Fitting a nanobody to the helices of an anti-sigma factor antagonist

A protein surface that mixes oily and charged side chains asks two things of a binder: cover the nonpolar groups closely enough to exclude water, and leave the charges either wet or suitably paired. This largely helical site, on an anti-sigma factor antagonist from an Anaerolineaceae bacterium, poses that problem, with leucine, valine and methionine lying near arginine and lysine.

Target sequence: MEIRTEIMKRTVLVTVSGEVNSATAPELDQLLREQIAAGHKNLVVNLQDVSFMSSAGLQALIGAQMKVRRMVPPGNVVLSEVPPRLKETFELVGFHHVFTLYDSNLEAVGSF

Starting nanobody: EVQLQASGGGFVQPGGSLRLSCAASGATSSNYIMGWFRQAPGKEREFVSAILAGGIAFHYYADSVKGRFTISRDNSKNTVYLQMNSLRAEDTATYYCAWGPLNPRALEFEYWGQGTQVTVSS

Co-folded model of the target and the binder:
């Protein structure tokens, strides 16, 4: 699993690649916590190159959303370029009701 | 309007167990988040556990309670339960249940119960 971050004005783009499993999800969770602790509350998580997302990975995403929603003023976590198979998993657990999904990074960053 | 009634709090020794329940009335959405927060005196309210119900149920826990607390629900009664095992003094707090509709723009708890006190002391 690899993670890249890019800061775009008031938004952080977090690009995740590979498998997010129980061994690698803590790295994603730590990175998201660090961005929020630095004051970033407008996060785009790009999942285009994610091949697998475990429940630990899903928990990292929800944890970040709950943290930014408690900030003043509230922030938001949105997802971009979610692969079809992963989108099916998200629908099974109800994530499409929790996160806004965008087809592109441009649209996701523009939502802020 | 959703009304939440939390119960099951009490006094318990360290290592003990309690089971909290929260009944929701007036809720009409099958797509919701429902869960538990707690607040100790002089501290900020903190997240404990939640269920997201918008497909297959997804259970989420704060790191401080993983492995000790279990959240569950009775779909037929709009009731969630928090089974608290291996209780510690730091779990002492007022426990609040909360409910919100699932919203793809934001994750929000719109309705809150009055709370139930949990006291863990030797």
């Amino acid at each position: 699993m690899e993670i890249r971050t890019e800061i775009m004005k008031r938004t952080v783009l977090v690009t995740v690649s590979g498998e997010v499993n129980s061994a690698t999800a803590p790295e994603l969770d730590q990175l998201l916590r660090e961005q929020i602790a630095a004051g970033h509350k407008n996060l785009v998580v790009n999942l285009q190159d994610v091949s697998f997302m475990s429940s630990a990975g899903l928990q990292a995403l929800i944890g970040a959303q709950m943290k930014v929603r408690r900030m003043v003023p509230p922030g938001n976590v949105v997802l971009s370029e979610v692969p079809p198979r992963l989108k099916e998993t998200f629908e099974l657990v109800g994530f499409h009701h929790v996160f806004t999904l965008y087809d592109s990074n441009l649209e996701a960053v523009g939502s802020f | 309007e959703v009304q939440l009634q939390a119960s099951g709090g009490g006094f318990v020794q360290p290592g003990g167990s309690l089971r909290l329940s929260c009944a929701a009335s007036g809720a009409t959405s099958s797509n919701y988040i429902m869960g538990w927060f707690r607040q100790a005196p002089g501290k900020e309210r903190e997240f404990v556990s939640a269920i997201l119900a918008g497909g297959i149920a997804f259970h989420y826990y704060a790191d401080s309670v993983k492995g000790r607390f279990t959240i569950s629900r009775d779909n037929s009664k709009n009731t969630v339960y928090l089974q608290m095992n291996s209780l510690r003094a730091e779990d002492t707090a007022t426990y609040y249940c909360a409910w919100g509709p699932l919203n793809p723009r934001a994750l929000e708890f719109e309705y809150w119960g009055q709370g139930t006190q949990v006291t863990v002391s030797s």

Every structure and outcome here comes from computation, with no assay behind it. Each variant is made from the running best and compared with it. Mutations are always in the nanobody, and numbering is sequential along each chain, so it may differ from antibody conventions. The nanobody's three binding loops are CDR1, CDR2 and CDR3.

1. The first variant changes F to V at position 58, in CDR2, where the ring rests against the target's S55, L58, Q59, I62 and F95. The mutation is predicted to destabilize the complex, and the starting design stays the running best. No reliable pose emerges. Valine is nonpolar too, but probably too short to cover the same patch.

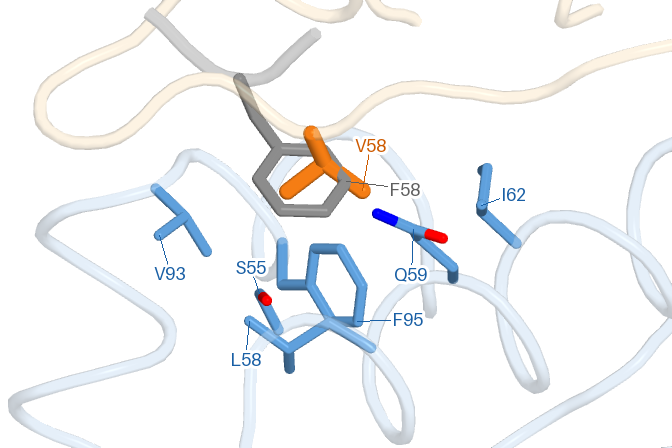
F to V at position 58 near target L58, Q59, I62 and F95, with the old side chain gray, the new one orange and target residues blue. Only one of the repeated predictions is pictured each time, with dashes for its possible hydrogen bonds; the description keeps to bonds found in a majority of the models.

2. The same ring, on the same mostly nonpolar patch, is replaced by changing F to E at position 58. The calculation disfavors this, and it is dropped. The binding geometry is again uncertain, but a carboxylate would be costly to bury against leucine, isoleucine and phenylalanine.

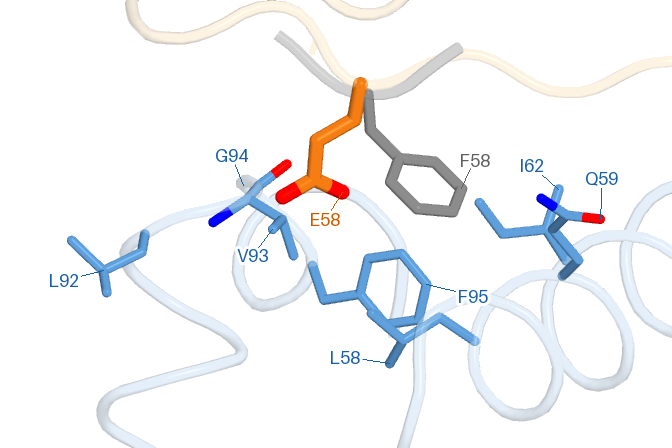
F to E at position 58, laid onto the earlier pose, with target L58, I62 and F95.

3. Also in CDR2, I56 touches the target's L92 and shares a backbone hydrogen bond with it. Changing I to P at position 56 gives a predicted loss and is not kept. There is no dependable pose to inspect. Proline lacks an amide hydrogen and restricts the backbone, either of which could upset that pairing.

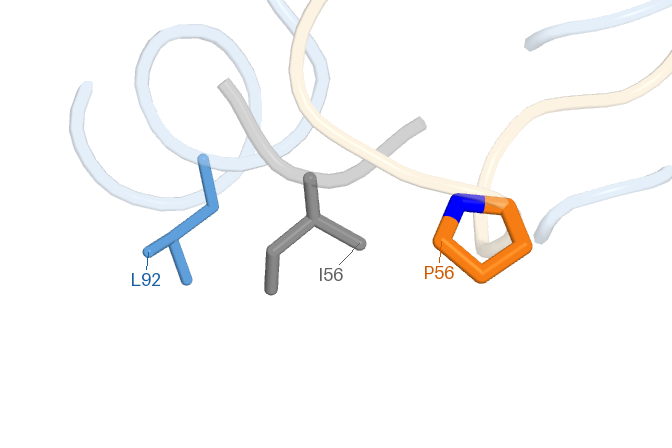
I to P at position 56, laid onto the earlier pose, beside target L92.

4. In CDR3, this variant changes P to W at position 104, where proline lies against the target's H97. It is disfavored and set aside. With no trustworthy pose, the cause is open: the indole may be too bulky, or the loop may miss proline's stiffness.

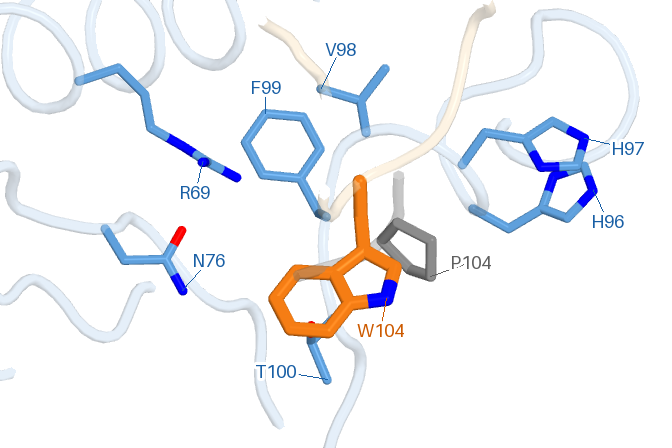
P to W at position 104, with target H96, H97, V98 and F99.

5. Next is G to I at position 54, a CDR2 glycine that only grazes the target's E91, G94, H96 and H97. The mutation is predicted to stabilize the complex and enters the running best. Isoleucine meets target G94, F95 and V98, plausibly covering nonpolar surface that glycine leaves open. The wider interface shifts too: the nanobody's I33 reaches target M66 and its F47 reaches R70, while its I56 lets go of L92.

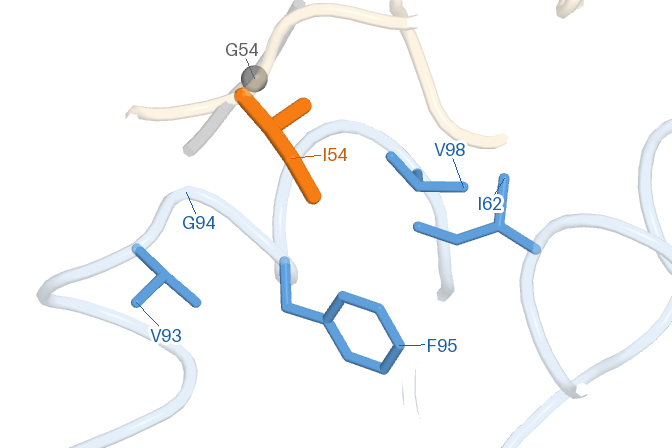
G to I at position 54, with the old binder laid onto the new pose, near target G94, F95 and V98.

6. A106, in CDR3, makes only glancing contact with the target's R69. Changing A to P at position 106 brings a predicted gain and is carried forward. The proline lies against target V98, and its backbone accepts a hydrogen bond from R69. The nanobody's L107 also reaches V98, and its E108 forms a salt bridge with R69. The ring may hold the loop in a shape that lines up these neighbors.

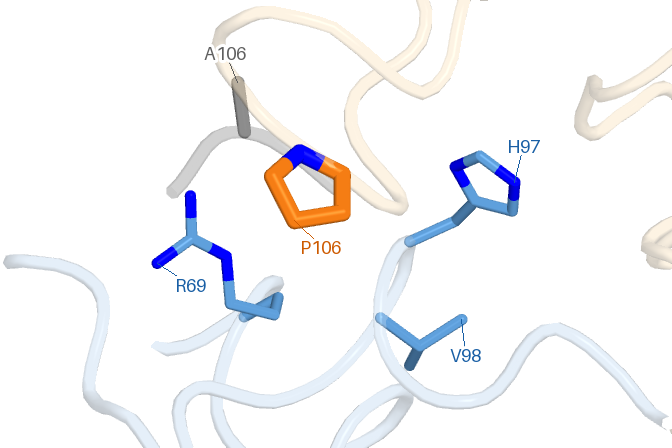
A to P at position 106, with target R69, H97 and V98.

7. Changing P to L at position 106 replaces the residue that now touches target V98 and bonds to R69. The calculation disfavors it, so proline stays. Leucine hardly reaches R69, the E108 salt bridge disappears, and the nanobody's L107 leaves target M66. Nonpolar bulk seems a poor substitute for a constrained backbone.

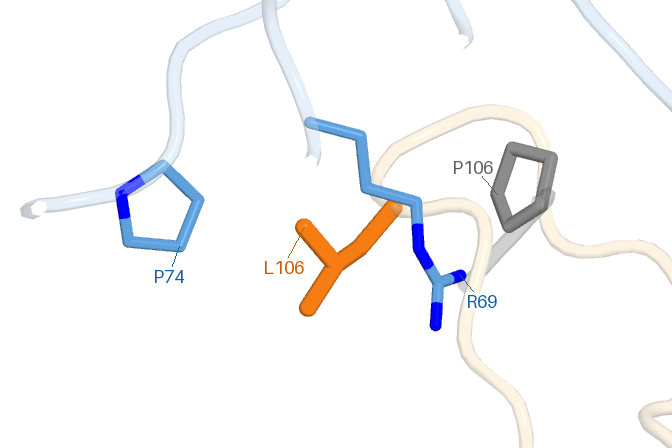
P to L at position 106, with the old binder laid onto the new pose, near target R69 and P74.

8. Back in CDR2, the nanobody's F58 now covers the target's L58, Q59 and I62. Changing F to A at position 58 produces a large predicted loss and is discarded. No reliable pose is found. Alongside the valine and glutamate results, this suggests that the patch needs a broad nonpolar side chain.

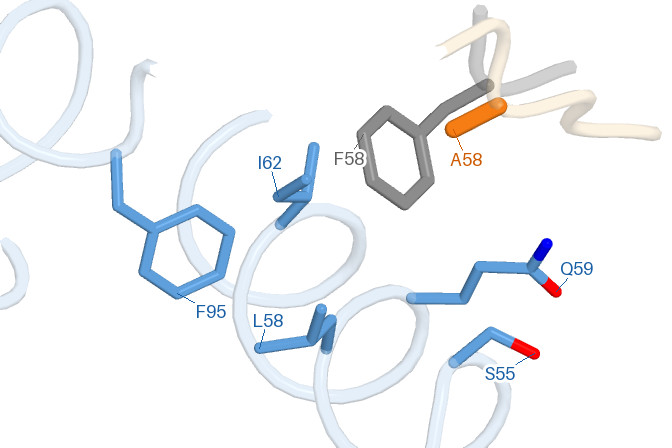
F to A at position 58, with target L58, Q59, I62 and F95.

9. This variant changes L to F at position 107, where the CDR3 leucine touches the target's Q65, M66 and V98. It is predicted to destabilize the complex, and leucine is retained. Phenylalanine keeps those partners and adds target I62 and R69, but the hydrogen bond from R69 to the nanobody's P106 is lost. The larger ring may nudge the loop out of position, so touching more residues need not mean a better fit.

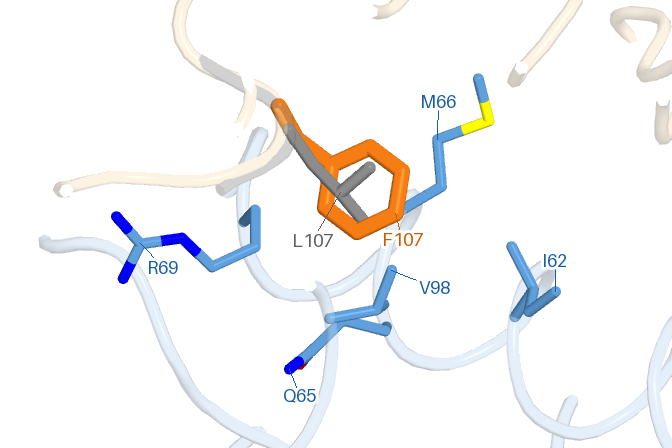
L to F at position 107, with target I62, Q65, M66, R69 and V98.

10. Changing P to V at position 106 again replaces the proline that contacts target R69 and V98. The result is a predicted loss, leaving the running best as it is. Valine only skims R69, the nanobody's L107 parts from V98, and E108 loses its salt bridge. Since alanine, leucine and valine all trail proline, the ring's hold on the backbone probably matters more than size.

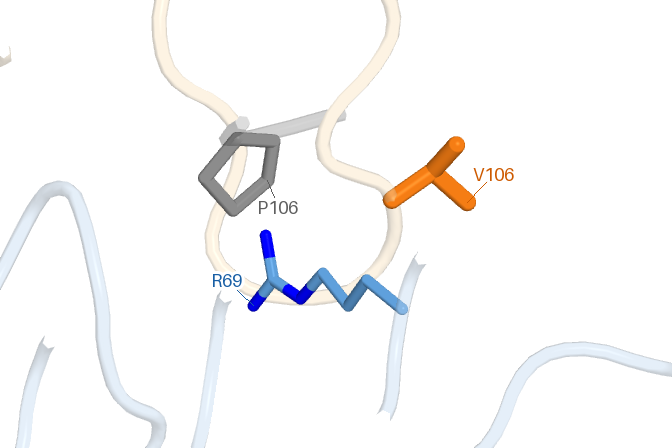
P to V at position 106, with the old binder laid onto the new pose, beside target R69.

11. The CDR2 residue A50 sits just within reach of the target's M66. Changing A to V at position 50 is strongly disfavored and goes no further. Valine gets no better hold on M66, while the nanobody's F47 loses that methionine, its H59 loses a hydrogen bond to target Q59, and its P106 loses one to R69. Some contacts form elsewhere, but the added bulk may displace well-placed neighbors.

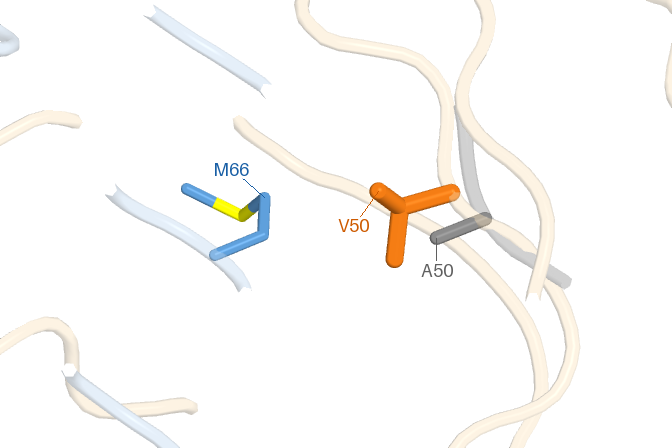
A to V at position 50, beside target M66.

12. Here the mutation is I to T at position 54, where isoleucine rests on the target's G94 and V98. The calculation disfavors it, and isoleucine remains. Threonine keeps G94 and hydrogen-bonds to the backbone at target V93 and G94, but gives up V98. Polar groups already have good partners in water, so those bonds may not repay the lost nonpolar contact.

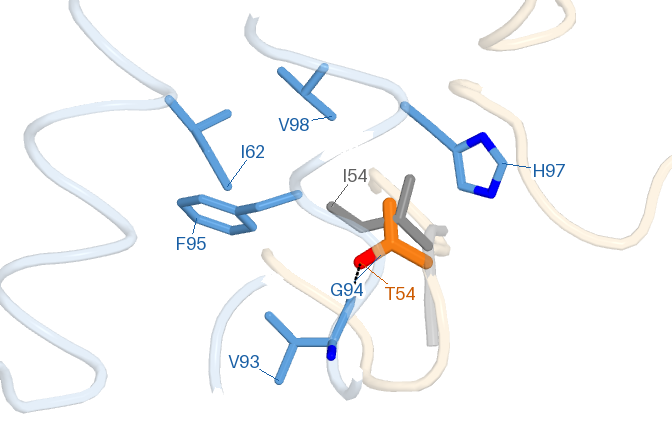
I to T at position 54, with target V93, G94 and V98.

13. In CDR3, L102 leans on the target's H97. Changing L to V at position 102 is predicted to destabilize the complex and is not adopted. Valine still touches H97, but the nanobody's P106 loses its hydrogen bond to target R69, and its Y60 comes away from Q59. The shorter side chain may keep the local contact only by shifting how the nanobody sits.

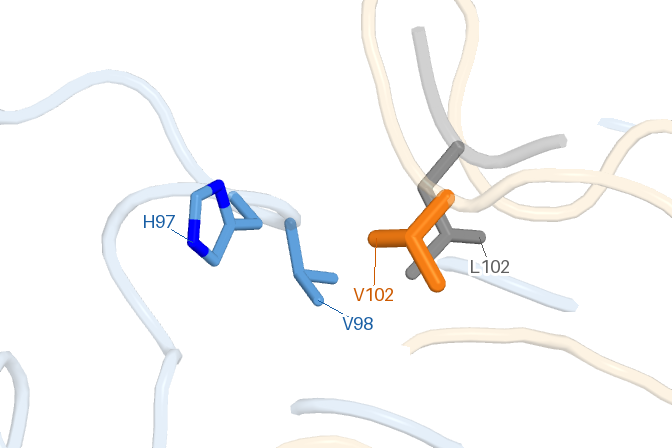
L to V at position 102, with target H97 and V98.

14. This variant changes L to I at position 52, a CDR2 residue touching the target's I62. A predicted gain makes it the running best. Isoleucine contacts target M66 instead, and the nanobody's F58 regains target F95. The framework residue Y60 trades its contacts with target Q59 and I62 for a hydrogen bond to K67. Moving the side chain's branch point may improve packing, though these exchanges show no single cause.

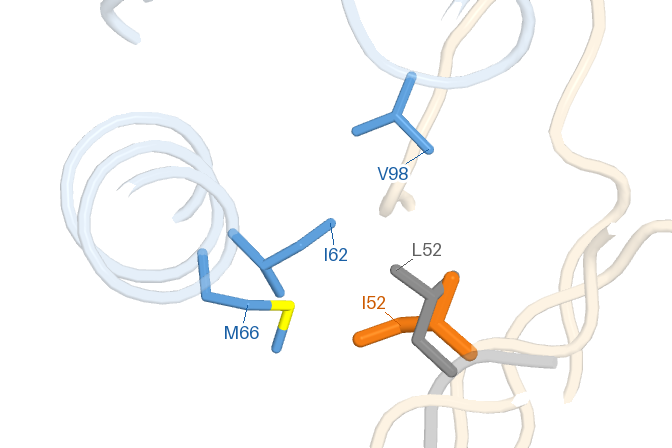
L to I at position 52, with target I62, M66 and V98.

15. Three mutations come together: G to A at position 55, I to Q at position 56 and R to A at position 105. Beforehand, G55 and I56 both share backbone hydrogen bonds with the target's V93, I56 also rests against it, and R105 only brushes target R69. The calculation favors the set, and all three are kept. A55 retains its bond and adds packing on V93, Q56 keeps the packing but loses its bond, and A105 remains marginal. Better coverage of V93 or less positive charge near R69 could help, but no mutation can be credited alone.

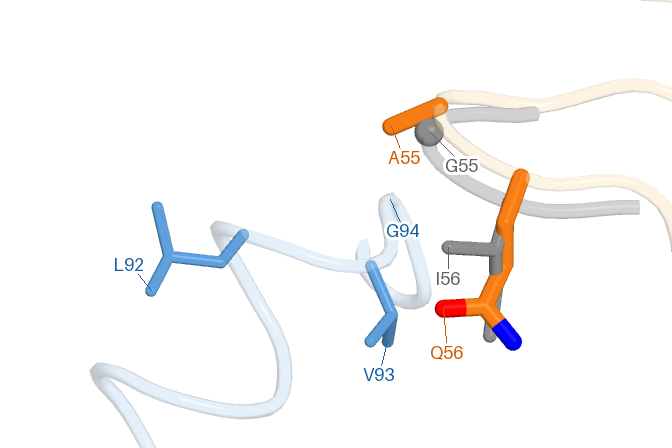
G to A at position 55 and I to Q at position 56, with target L92, V93 and G94.

16. The CDR3 glutamate E108 lies against the target's R69 and forms salt bridges with both R69 and R70. Changing E to R at position 108 causes a large predicted loss, so glutamate stays. The arginine finds no lasting partner, and the nanobody's I54 slips off target H97 and V98. The likely reason is that charge reversal turns attraction into repulsion.

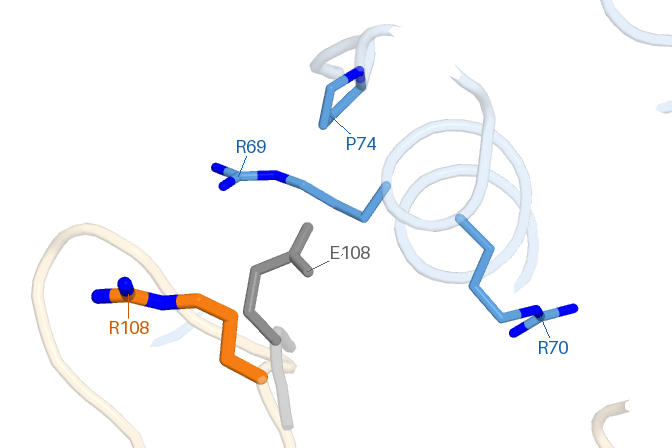
E to R at position 108, with target R69, R70 and P74.

17. Next comes A to P at position 57, a CDR2 residue with no persistent target contact. This is predicted to stabilize the complex and joins the running best. Proline also stays clear of the target, but the neighboring Q56 gains a backbone hydrogen bond with target V93. The benefit is probably indirect, through the shape of the loop.

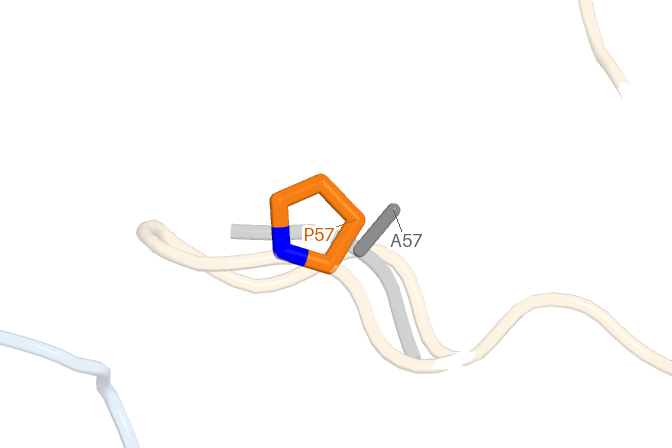
A to P at position 57, with no target residue close enough to be drawn.

18. Changing L to K at position 102 replaces the leucine resting on target H97. The calculation strongly disfavors this, and it is dropped. No dependable pose results, though lysine's charge may be hard to accommodate in a spot suited to a nonpolar group.

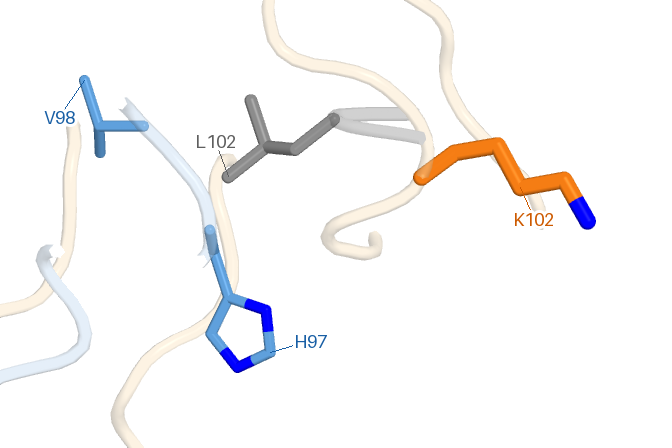
L to K at position 102, with target H97 and V98.

19. The same leucine against target H97 is replaced by changing L to Q at position 102. The predicted loss is large, and leucine remains. The pose is again uncertain. Glutamine is neutral, so charge alone is an unlikely explanation; taken with valine and lysine, it suggests that both leucine's reach and its nonpolar character count.

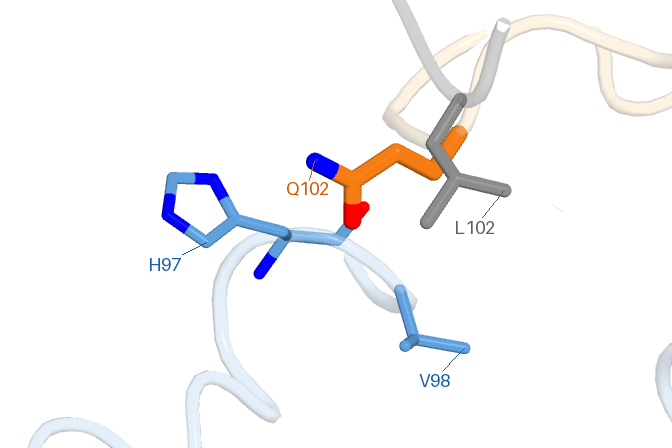
L to Q at position 102, with target H97 and V98.

The best design overall is variant 17, which carries I52, I54, A55, Q56, P57, A105 and P106. The calculation favors it over the starting nanobody by a wide margin and models its interface with confidence.

Final nanobody: EVQLQASGGGFVQPGGSLRLSCAASGATSSNYIMGWFRQAPGKEREFVSAIIAIAQPFHYYADSVKGRFTISRDNSKNTVYLQMNSLRAEDTATYYCAWGPLNPAPLEFEYWGQGTQVTVSS

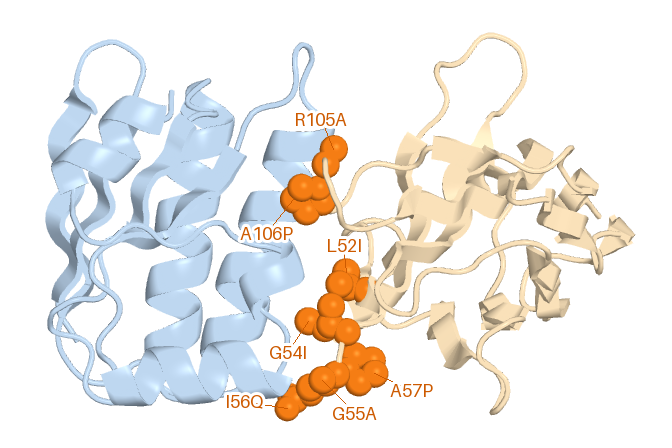
The final complex, with the target pale blue, the nanobody pale orange and side chains that differ from the start as orange spheres.

For this target, the predictions favor well-fitted nonpolar side chains: phenylalanine at nanobody position 58 over the target's L58, I62 and F95, isoleucine at 54 against G94 and V98, leucine at 102 on H97, and leucine at 107 between M66 and V98. They also favor an acidic residue at 108 facing target R69, and prolines at 57 and 106, which appear to shape the loops for backbone hydrogen bonds to target V93 and R69. Isoleucine is preferred to leucine at 52, while A55, Q56 and A105 are supported only as a group.

The calculation argues against smaller or charged replacements at nanobody position 58, shorter or polar ones at 102, threonine at 54, a positive charge at 108, and added bulk at 50, 104 or 107. Proline's predicted benefit depends on its place: it is favored at 57 and 106, but disfavored in the starting design at 56, where the backbone itself pairs with the target.